Nanobody variants against a Methanomicrobiales glutaredoxin domain-containing protein

The starting design is a 115-residue nanobody that rests its CDR2 and CDR3 loops on a glutaredoxin domain-containing protein from Methanomicrobiales.

Target sequence: MPKGPQLIVYTLEHCPNCELLKGFLKKSGLKYSERDLSSAESLTELRINGVFVNEAPVLQKKDDFFTSADLFPSGKMDEGHLAKLISGD

Starting design: QLQLVESGGGLVQAGGSMRLSCAASRNIHIFDMGWHRQAPGKQRELVAKIVLGVIFYADSVKGRFTISRDNTKNTVYLQMNSLKVEDTAVYYCAAKALLEDGAYWGQGTQVTVSS

Co-folded model of the target and the binder:
């Protein structure tokens, strides 16, 4: 696997939580690539890695995948939760 | 590649205040920064950290300690108020980049709280 970028956000159109996640990543100083979750390439990559979801966003950090349920367990933005999850605390 | 040097430790009476500094050899904006401490005979424990811009404190220090950073001086601070004898420890500065394994550590600064 190429060594950069290390963060990939899989998004859909009209996705408020995608915008919240991207905003958090940007203000944290993190670079990321964006991919269309609905594309055949994205769905194949996710399924190969055992990720079987239809909801955006999905965040990939290296070989680790975080689903929308992982990122937004209450359905709302929680920056403390995101920081711990993404940093691996 | 990243060097961290703590300063500001010493002897202080219980109820007093002390401010620790951690000077970094490089720009710290891209690092998660933190303070840990180790009392004699105990394991090193987290005191405070800044992770992706979010601040966390150990329960034992909440309301008494404040972590902050000054990126223009490449320095992280720990303001310690209402000090207790149980705060006596060697305090270590730590830094971690998100996508690197492991952390960088300073050599530590002794804080001794006398009653």
């Amino acid at each position: 696997m190429p060594k950069g970028p290390q963060l990939i956000v899989y998004t859909l159109e009209h996705c408020p939580n995608c915008e919240l996640l991207k905003g958090f990543l940007k203000k944290s100083g993190l670079k990321y690539s964006e991919r269309d979750l609905s594309s055949a390439e994205s769905l194949t990559e996710l399924r190969i890695n055992g990720v079987f979801v239809n909801e955006a966003p999905v965040l990939q950090k290296k070989d680790d995948f975080f689903t929308s349920a992982d990122l937004f367990p209450s359905g709302k933005m929680d920056e403390g939760h995101l920081a711990k999850l993404i940093s691996g605390d | 590649q990243l060097q961290l040097v703590e300063s500001g430790g010493g002897l202080v009476q219980a109820g007093g205040s002390m401010r620790l500094s951690c000077a970094a050899s490089r720009n710290i904006h891209i690092f998660d920064m933190g303070w840990h401490r180790q009392a004699p005979g105990k394991q090193r424990e987290l005191v405070a950290k800044i992770v992706l811009g979010v601040i966390f404190y150990a329960d034992s220090v909440k309301g008494r300690f404040t972590i902050s950073r000054d990126n223009t001086k490449n320095t992280v601070y720990l303001q310690m108020n209402s000090l207790k004898v149980e705060d006596t420890a060697v305090y270590y500065c730590a830094a971690k980049a998100l996508l690197e394994d492991g952390a960088y550590w300073g050599q530590g600064t002794q804080v001794t709280v006398s009653s």

In CDR2, Leu52 lies against target Phe24, Leu30, Ala83 and Ile86, while Val51, Val54 and Phe56 line the target helix around Ala83. Binder Lys49 forms a salt bridge with target Asp89. In CDR3, Leu98 meets target Leu30, Lys61 and Ile86, and Leu99 meets target Gln6, Lys61 and Lys62.

All structures and effects described here are computed predictions, and no binding was measured. Numbering is sequential along each chain and follows no antibody scheme. Each step mutates the template, the best binder so far, and is compared with it.

Step 1, L98F, is predicted to strengthen binding. The phenylalanine keeps the leucine's contacts and also reaches target Leu7 and Ser87. The larger ring probably fills this mostly hydrophobic site more completely, and the variant becomes the template.

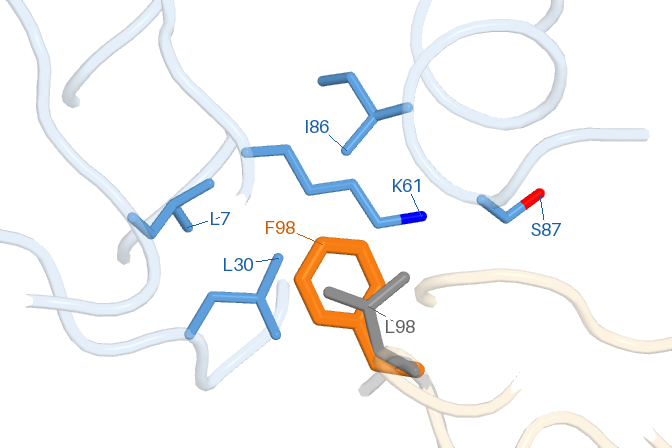
L98F with target Leu7, Leu30, Lys61, Ile86 and Ser87, showing the old side chain in gray, the new in orange and target residues in blue. The close-ups each come from a single predicted structure, whose polar contacts are dashed; the discussion ignores those that don't recur across predictions.

In step 2, F56L is predicted to weaken binding. Binder Phe56 spans target Gly80, Ala83 and Lys84, whereas leucine reaches only Lys84. Glycine leaves the helix surface exposed, which may suit a flat ring better than a branched side chain. The template is unchanged.

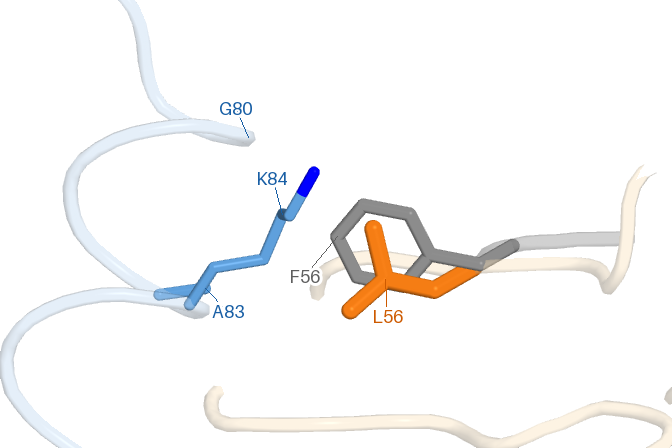
F56L beside target Gly80, Ala83 and Lys84.

Step 3 combines L52G+L99P and is predicted to be very harmful. In the template, binder Leu52 and Leu99 supply both packing and backbone hydrogen bonds, to target Ser28 and Lys62 respectively. The variant cannot be placed reliably and is dropped. Glycine removes a hydrophobic side chain and proline restricts the backbone, but their effects cannot be separated here.

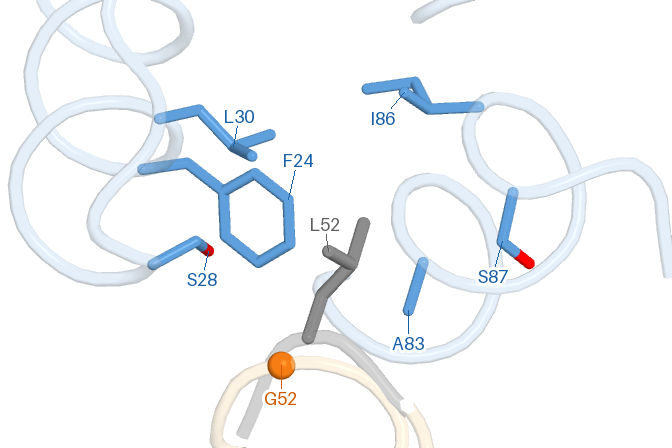
L52G laid onto the earlier design's pose, near target Phe24, Ser28, Leu30, Ala83 and Ile86.

D32L, in step 4, is predicted to diminish binding sharply. Asp32 in CDR1 only grazes target Ser87, yet the leucine variant has no dependable binding position. So light a contact does not explain the size of the loss. The aspartate stays.

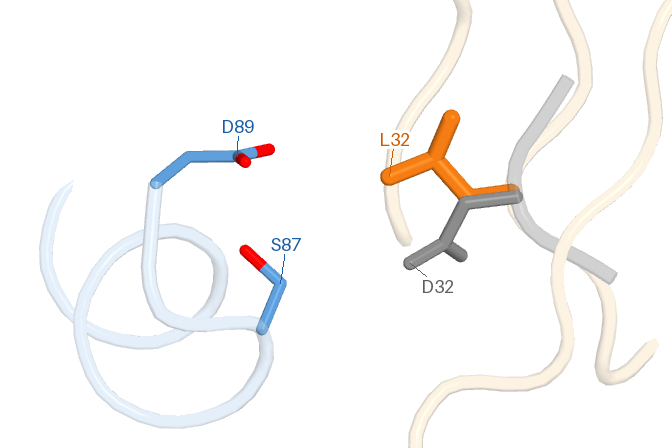
D32L near target Ser87 and Asp89.

Step 5 makes L52T, which is predicted to weaken binding greatly. No convincing complex emerges, and the template keeps Leu52. Threonine is shorter and more polar, so it probably cannot cover the hydrophobic patch formed by target Phe24, Leu30, Ala83 and Ile86.

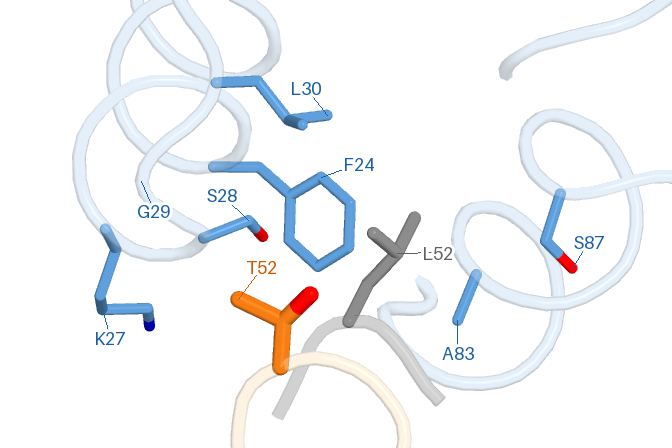
L52T laid onto the earlier design's pose, near target Phe24, Ser28, Leu30 and Ala83.

In step 6, L99W is predicted to boost binding substantially. Tryptophan preserves the packing against target Gln6, Lys61 and Lys62 and the backbone hydrogen bond to Lys62, and it extends to target Pro5 and Leu7. The broad indole ring plausibly buries more surface. Binder Asp32 also gains a hydrogen bond to target Ser87. The mutation joins L98F in the template.

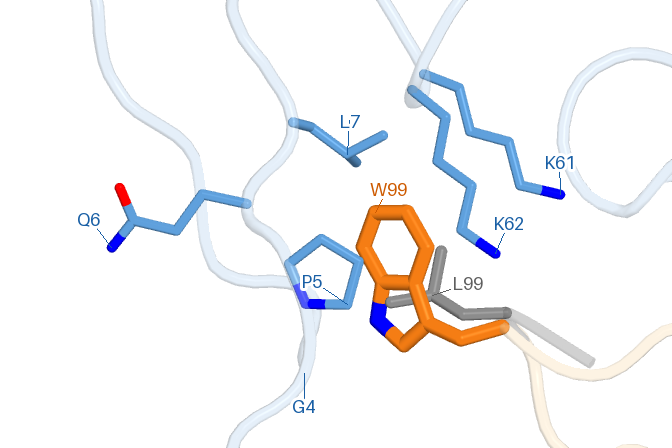
L99W with target Pro5, Gln6, Leu7, Lys61 and Lys62.

Step 7, F56Y, is predicted to be very harmful. The template's Phe56 lies on target Gly80 and Lys84, but the placement of the variant is uncertain. The added hydroxyl may be hard to accommodate against the helix, and the mutation is not kept.

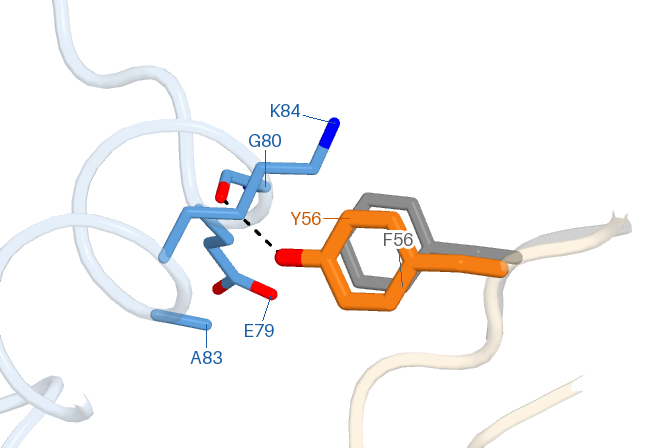
F56Y near target Glu79, Gly80, Ala83 and Lys84.

Step 8 applies F56L to the current template, where it is predicted to be harmless, with binding about the same. Leucine again loses target Gly80 and holds Lys84. Binder Phe56 no longer contacts target Ala83 in this background, so there may be less to lose than in step 2. The template stands.

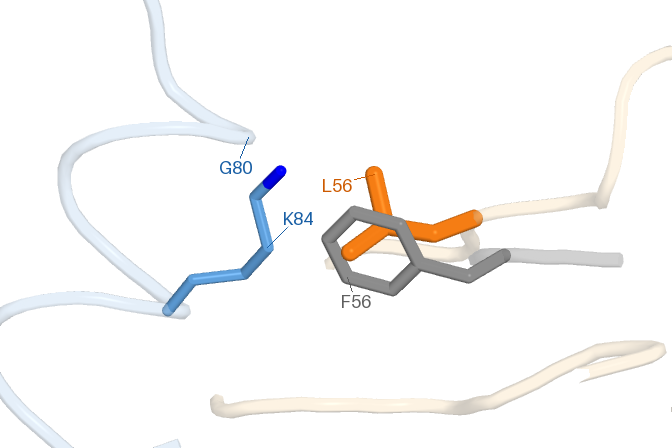
F56L beside target Gly80 and Lys84.

In step 9, I28L+F31T+W99F+D101P is predicted to be helpful. In CDR1, Thr31 brushes target Leu30, where Phe31 had no stable contact. Binder positions 28 and 101 make no lasting contact before or after. Binder Phe99 gives up target Pro5 and Leu7, while binder Leu52 gains target Ser87. No single mutation can be credited, and all four enter the template.

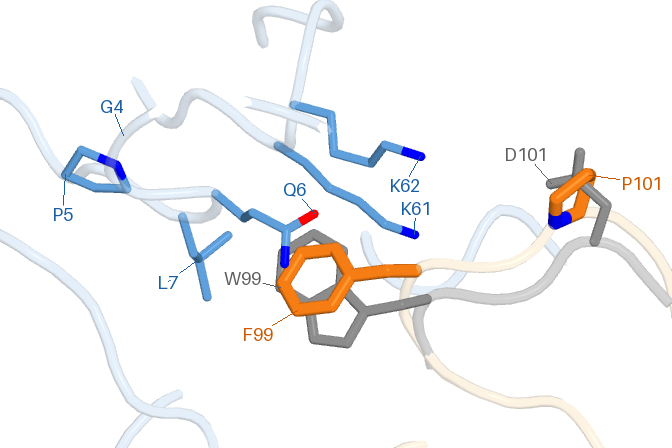
W99F+D101P with target Pro5, Gln6, Leu7, Lys61 and Lys62.

Step 10 applies F56L to this template and is predicted to diminish binding greatly. As in step 8, leucine loses target Gly80 and retains Lys84, so the contacts do not account for the different outcome. The cost of this mutation appears to depend on the rest of the binder. Phe56 is retained.

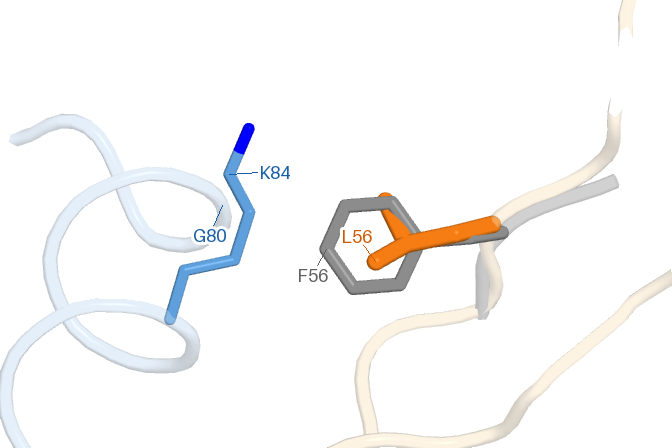
F56L with target Gly80 and Lys84.

F99W+P101D, in step 11, is predicted to strengthen binding. Binder Trp99 recovers target Pro5 and Leu7, though it leaves Lys61, and binder position 101 still has no consistent contact. The gain agrees with step 6, although the aspartate may contribute. The variant becomes the template. It differs from the step 6 design only by I28L+F31T, which suggests that this pair is also beneficial.

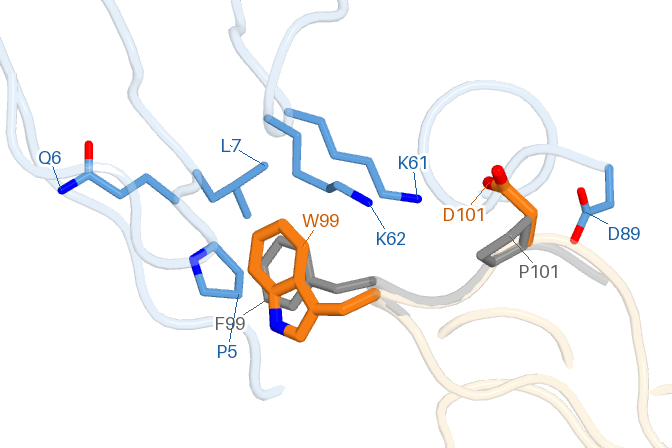
F99W+P101D with target Pro5, Gln6, Leu7, Lys61, Lys62 and Asp89.

Step 12, F98L+W99F, is predicted to weaken binding severely. Binder Leu98 keeps target Leu7 and Leu30 and a backbone hydrogen bond to Lys61, but loses packing against Lys61 and Ile86. Binder Phe99 holds the tryptophan's partners and adds target Lys61. Elsewhere, binder Leu52 and Val54 lose target Ser87 and Phe24 respectively, and binder Asp32 approaches the like charge of target Asp89. Shrinking both side chains may shift the whole interface, and neither mutation is kept.

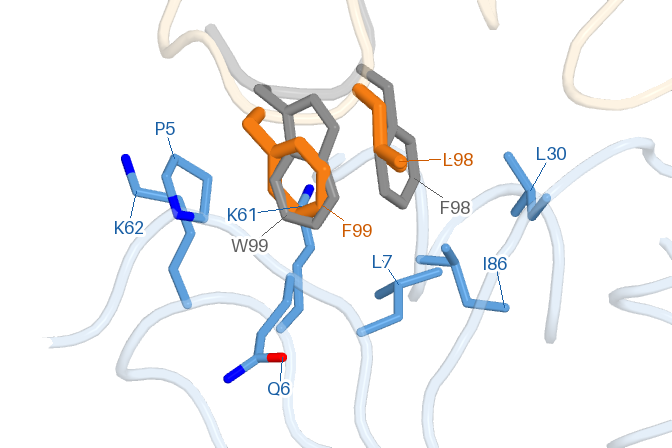
F98L+W99F among target Pro5, Leu7, Leu30, Lys61, Lys62 and Ile86.

In step 13, V51E is predicted to be very harmful. Binder Val51 touches only target Ala83, while glutamate also reaches Lys84, Ser87 and Asp89 and hydrogen-bonds to Ser87. Repulsion from target Asp89 and the cost of partly burying a charge probably outweigh these added contacts. The valine stays.

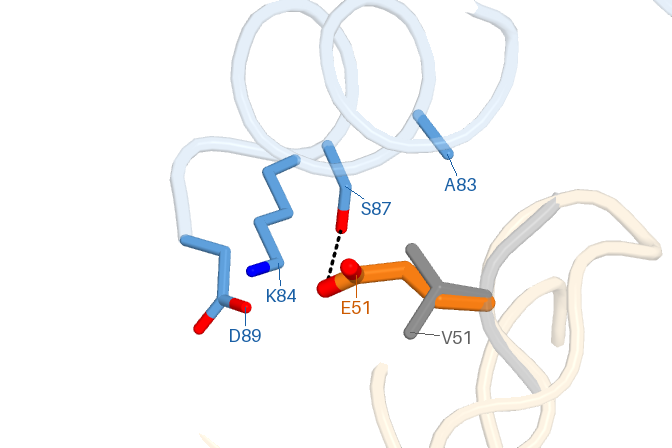
V51E with target Ala83, Lys84, Ser87 and Asp89.

Step 14 introduces F98R and is predicted to diminish binding sharply. The variant finds no reliable orientation and is set aside. Arginine would bring a positive charge among target Leu7, Leu30 and Ile86 and next to Lys61, a likely mismatch for the site the ring occupies.

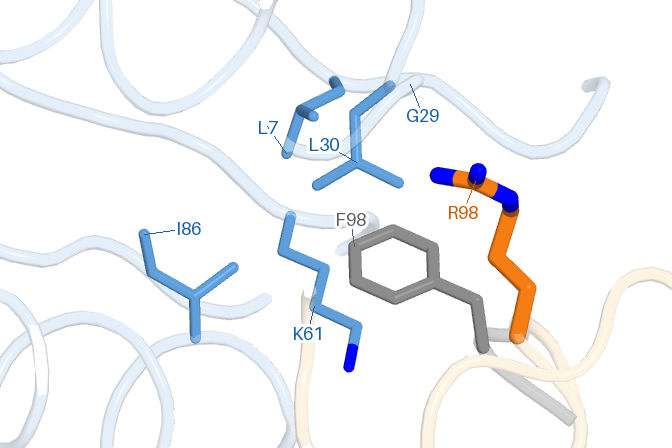
F98R laid onto the earlier design's pose, near target Leu7, Leu30, Lys61 and Ile86.

Step 15 applies F56Y to the current template and is predicted to weaken binding, though less than in step 7. Tyrosine stays on target Lys84 but trades packing against Gly80 for a hydrogen bond to its backbone. Binder Val54 also loses target Phe24. The new bond apparently does not repay the lost packing, and the template keeps Phe56.

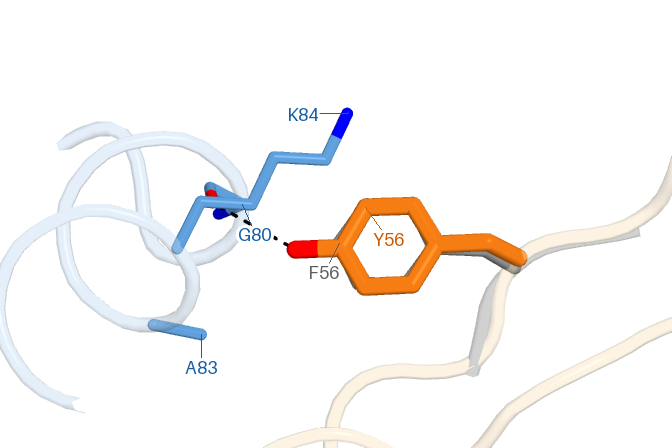
F56Y beside target Gly80, Ala83 and Lys84.

In step 16, V54N is predicted to be harmful. Asparagine keeps target Glu79 and Ala83 and adds Gly80, but loses Phe24. Nearby, binder Leu52 loses its hydrogen bond to target Ser28 and its packing against Ser28 and Ile86. A polar side chain here may loosen the seating of CDR2, and the mutation is not carried forward.

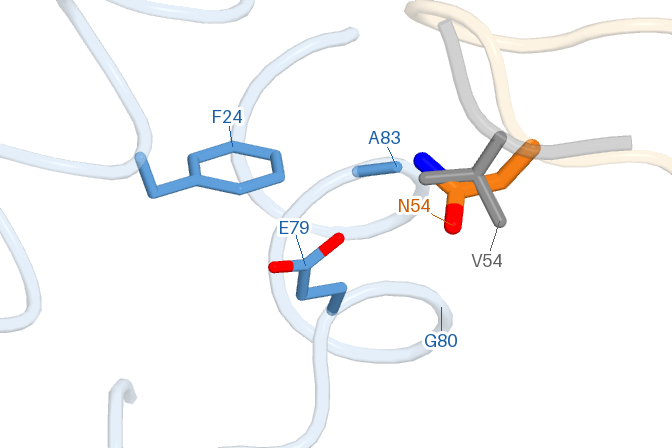
V54N with target Phe24, Glu79, Gly80 and Ala83.

The best design overall is the step 11 variant, which differs from the start by I28L+F31T+L98F+L99W. Its interface is modelled with confidence, and it is predicted to bind much more strongly than the starting design.

Final design: QLQLVESGGGLVQAGGSMRLSCAASRNLHITDMGWHRQAPGKQRELVAKIVLGVIFYADSVKGRFTISRDNTKNTVYLQMNSLKVEDTAVYYCAAKAFWEDGAYWGQGTQVTVSS

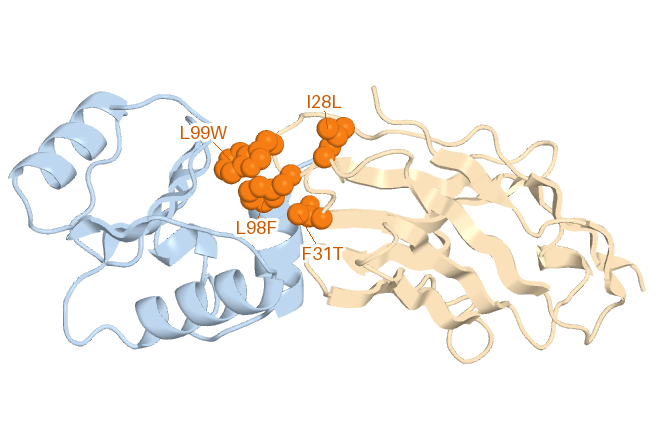
The final complex, with the target in pale blue, the binder in pale orange and side chains that differ from the start as orange spheres.

Against this target, the predictions favor a hydrophobic CDR2 paired with large aromatic residues in CDR3. Binder Phe98 covers target Leu7, Leu30 and Ile86, binder Trp99 extends over target Pro5 to Leu7, and backbone hydrogen bonds tie them to target Lys61 and Lys62. In CDR2, the preferred side chains are leucine at 52, small nonpolar valines at 51 and 54, and phenylalanine at 56, where leucine is at best neutral. In CDR1, the predictions favor keeping Asp32, which hydrogen-bonds to target Ser87, along with the Leu28 and Thr31 pair. They disfavor an acid at binder position 51, polar replacements at 52 or 54, tyrosine at 56, a positive charge at 98, and smaller side chains at 98 and 99 together.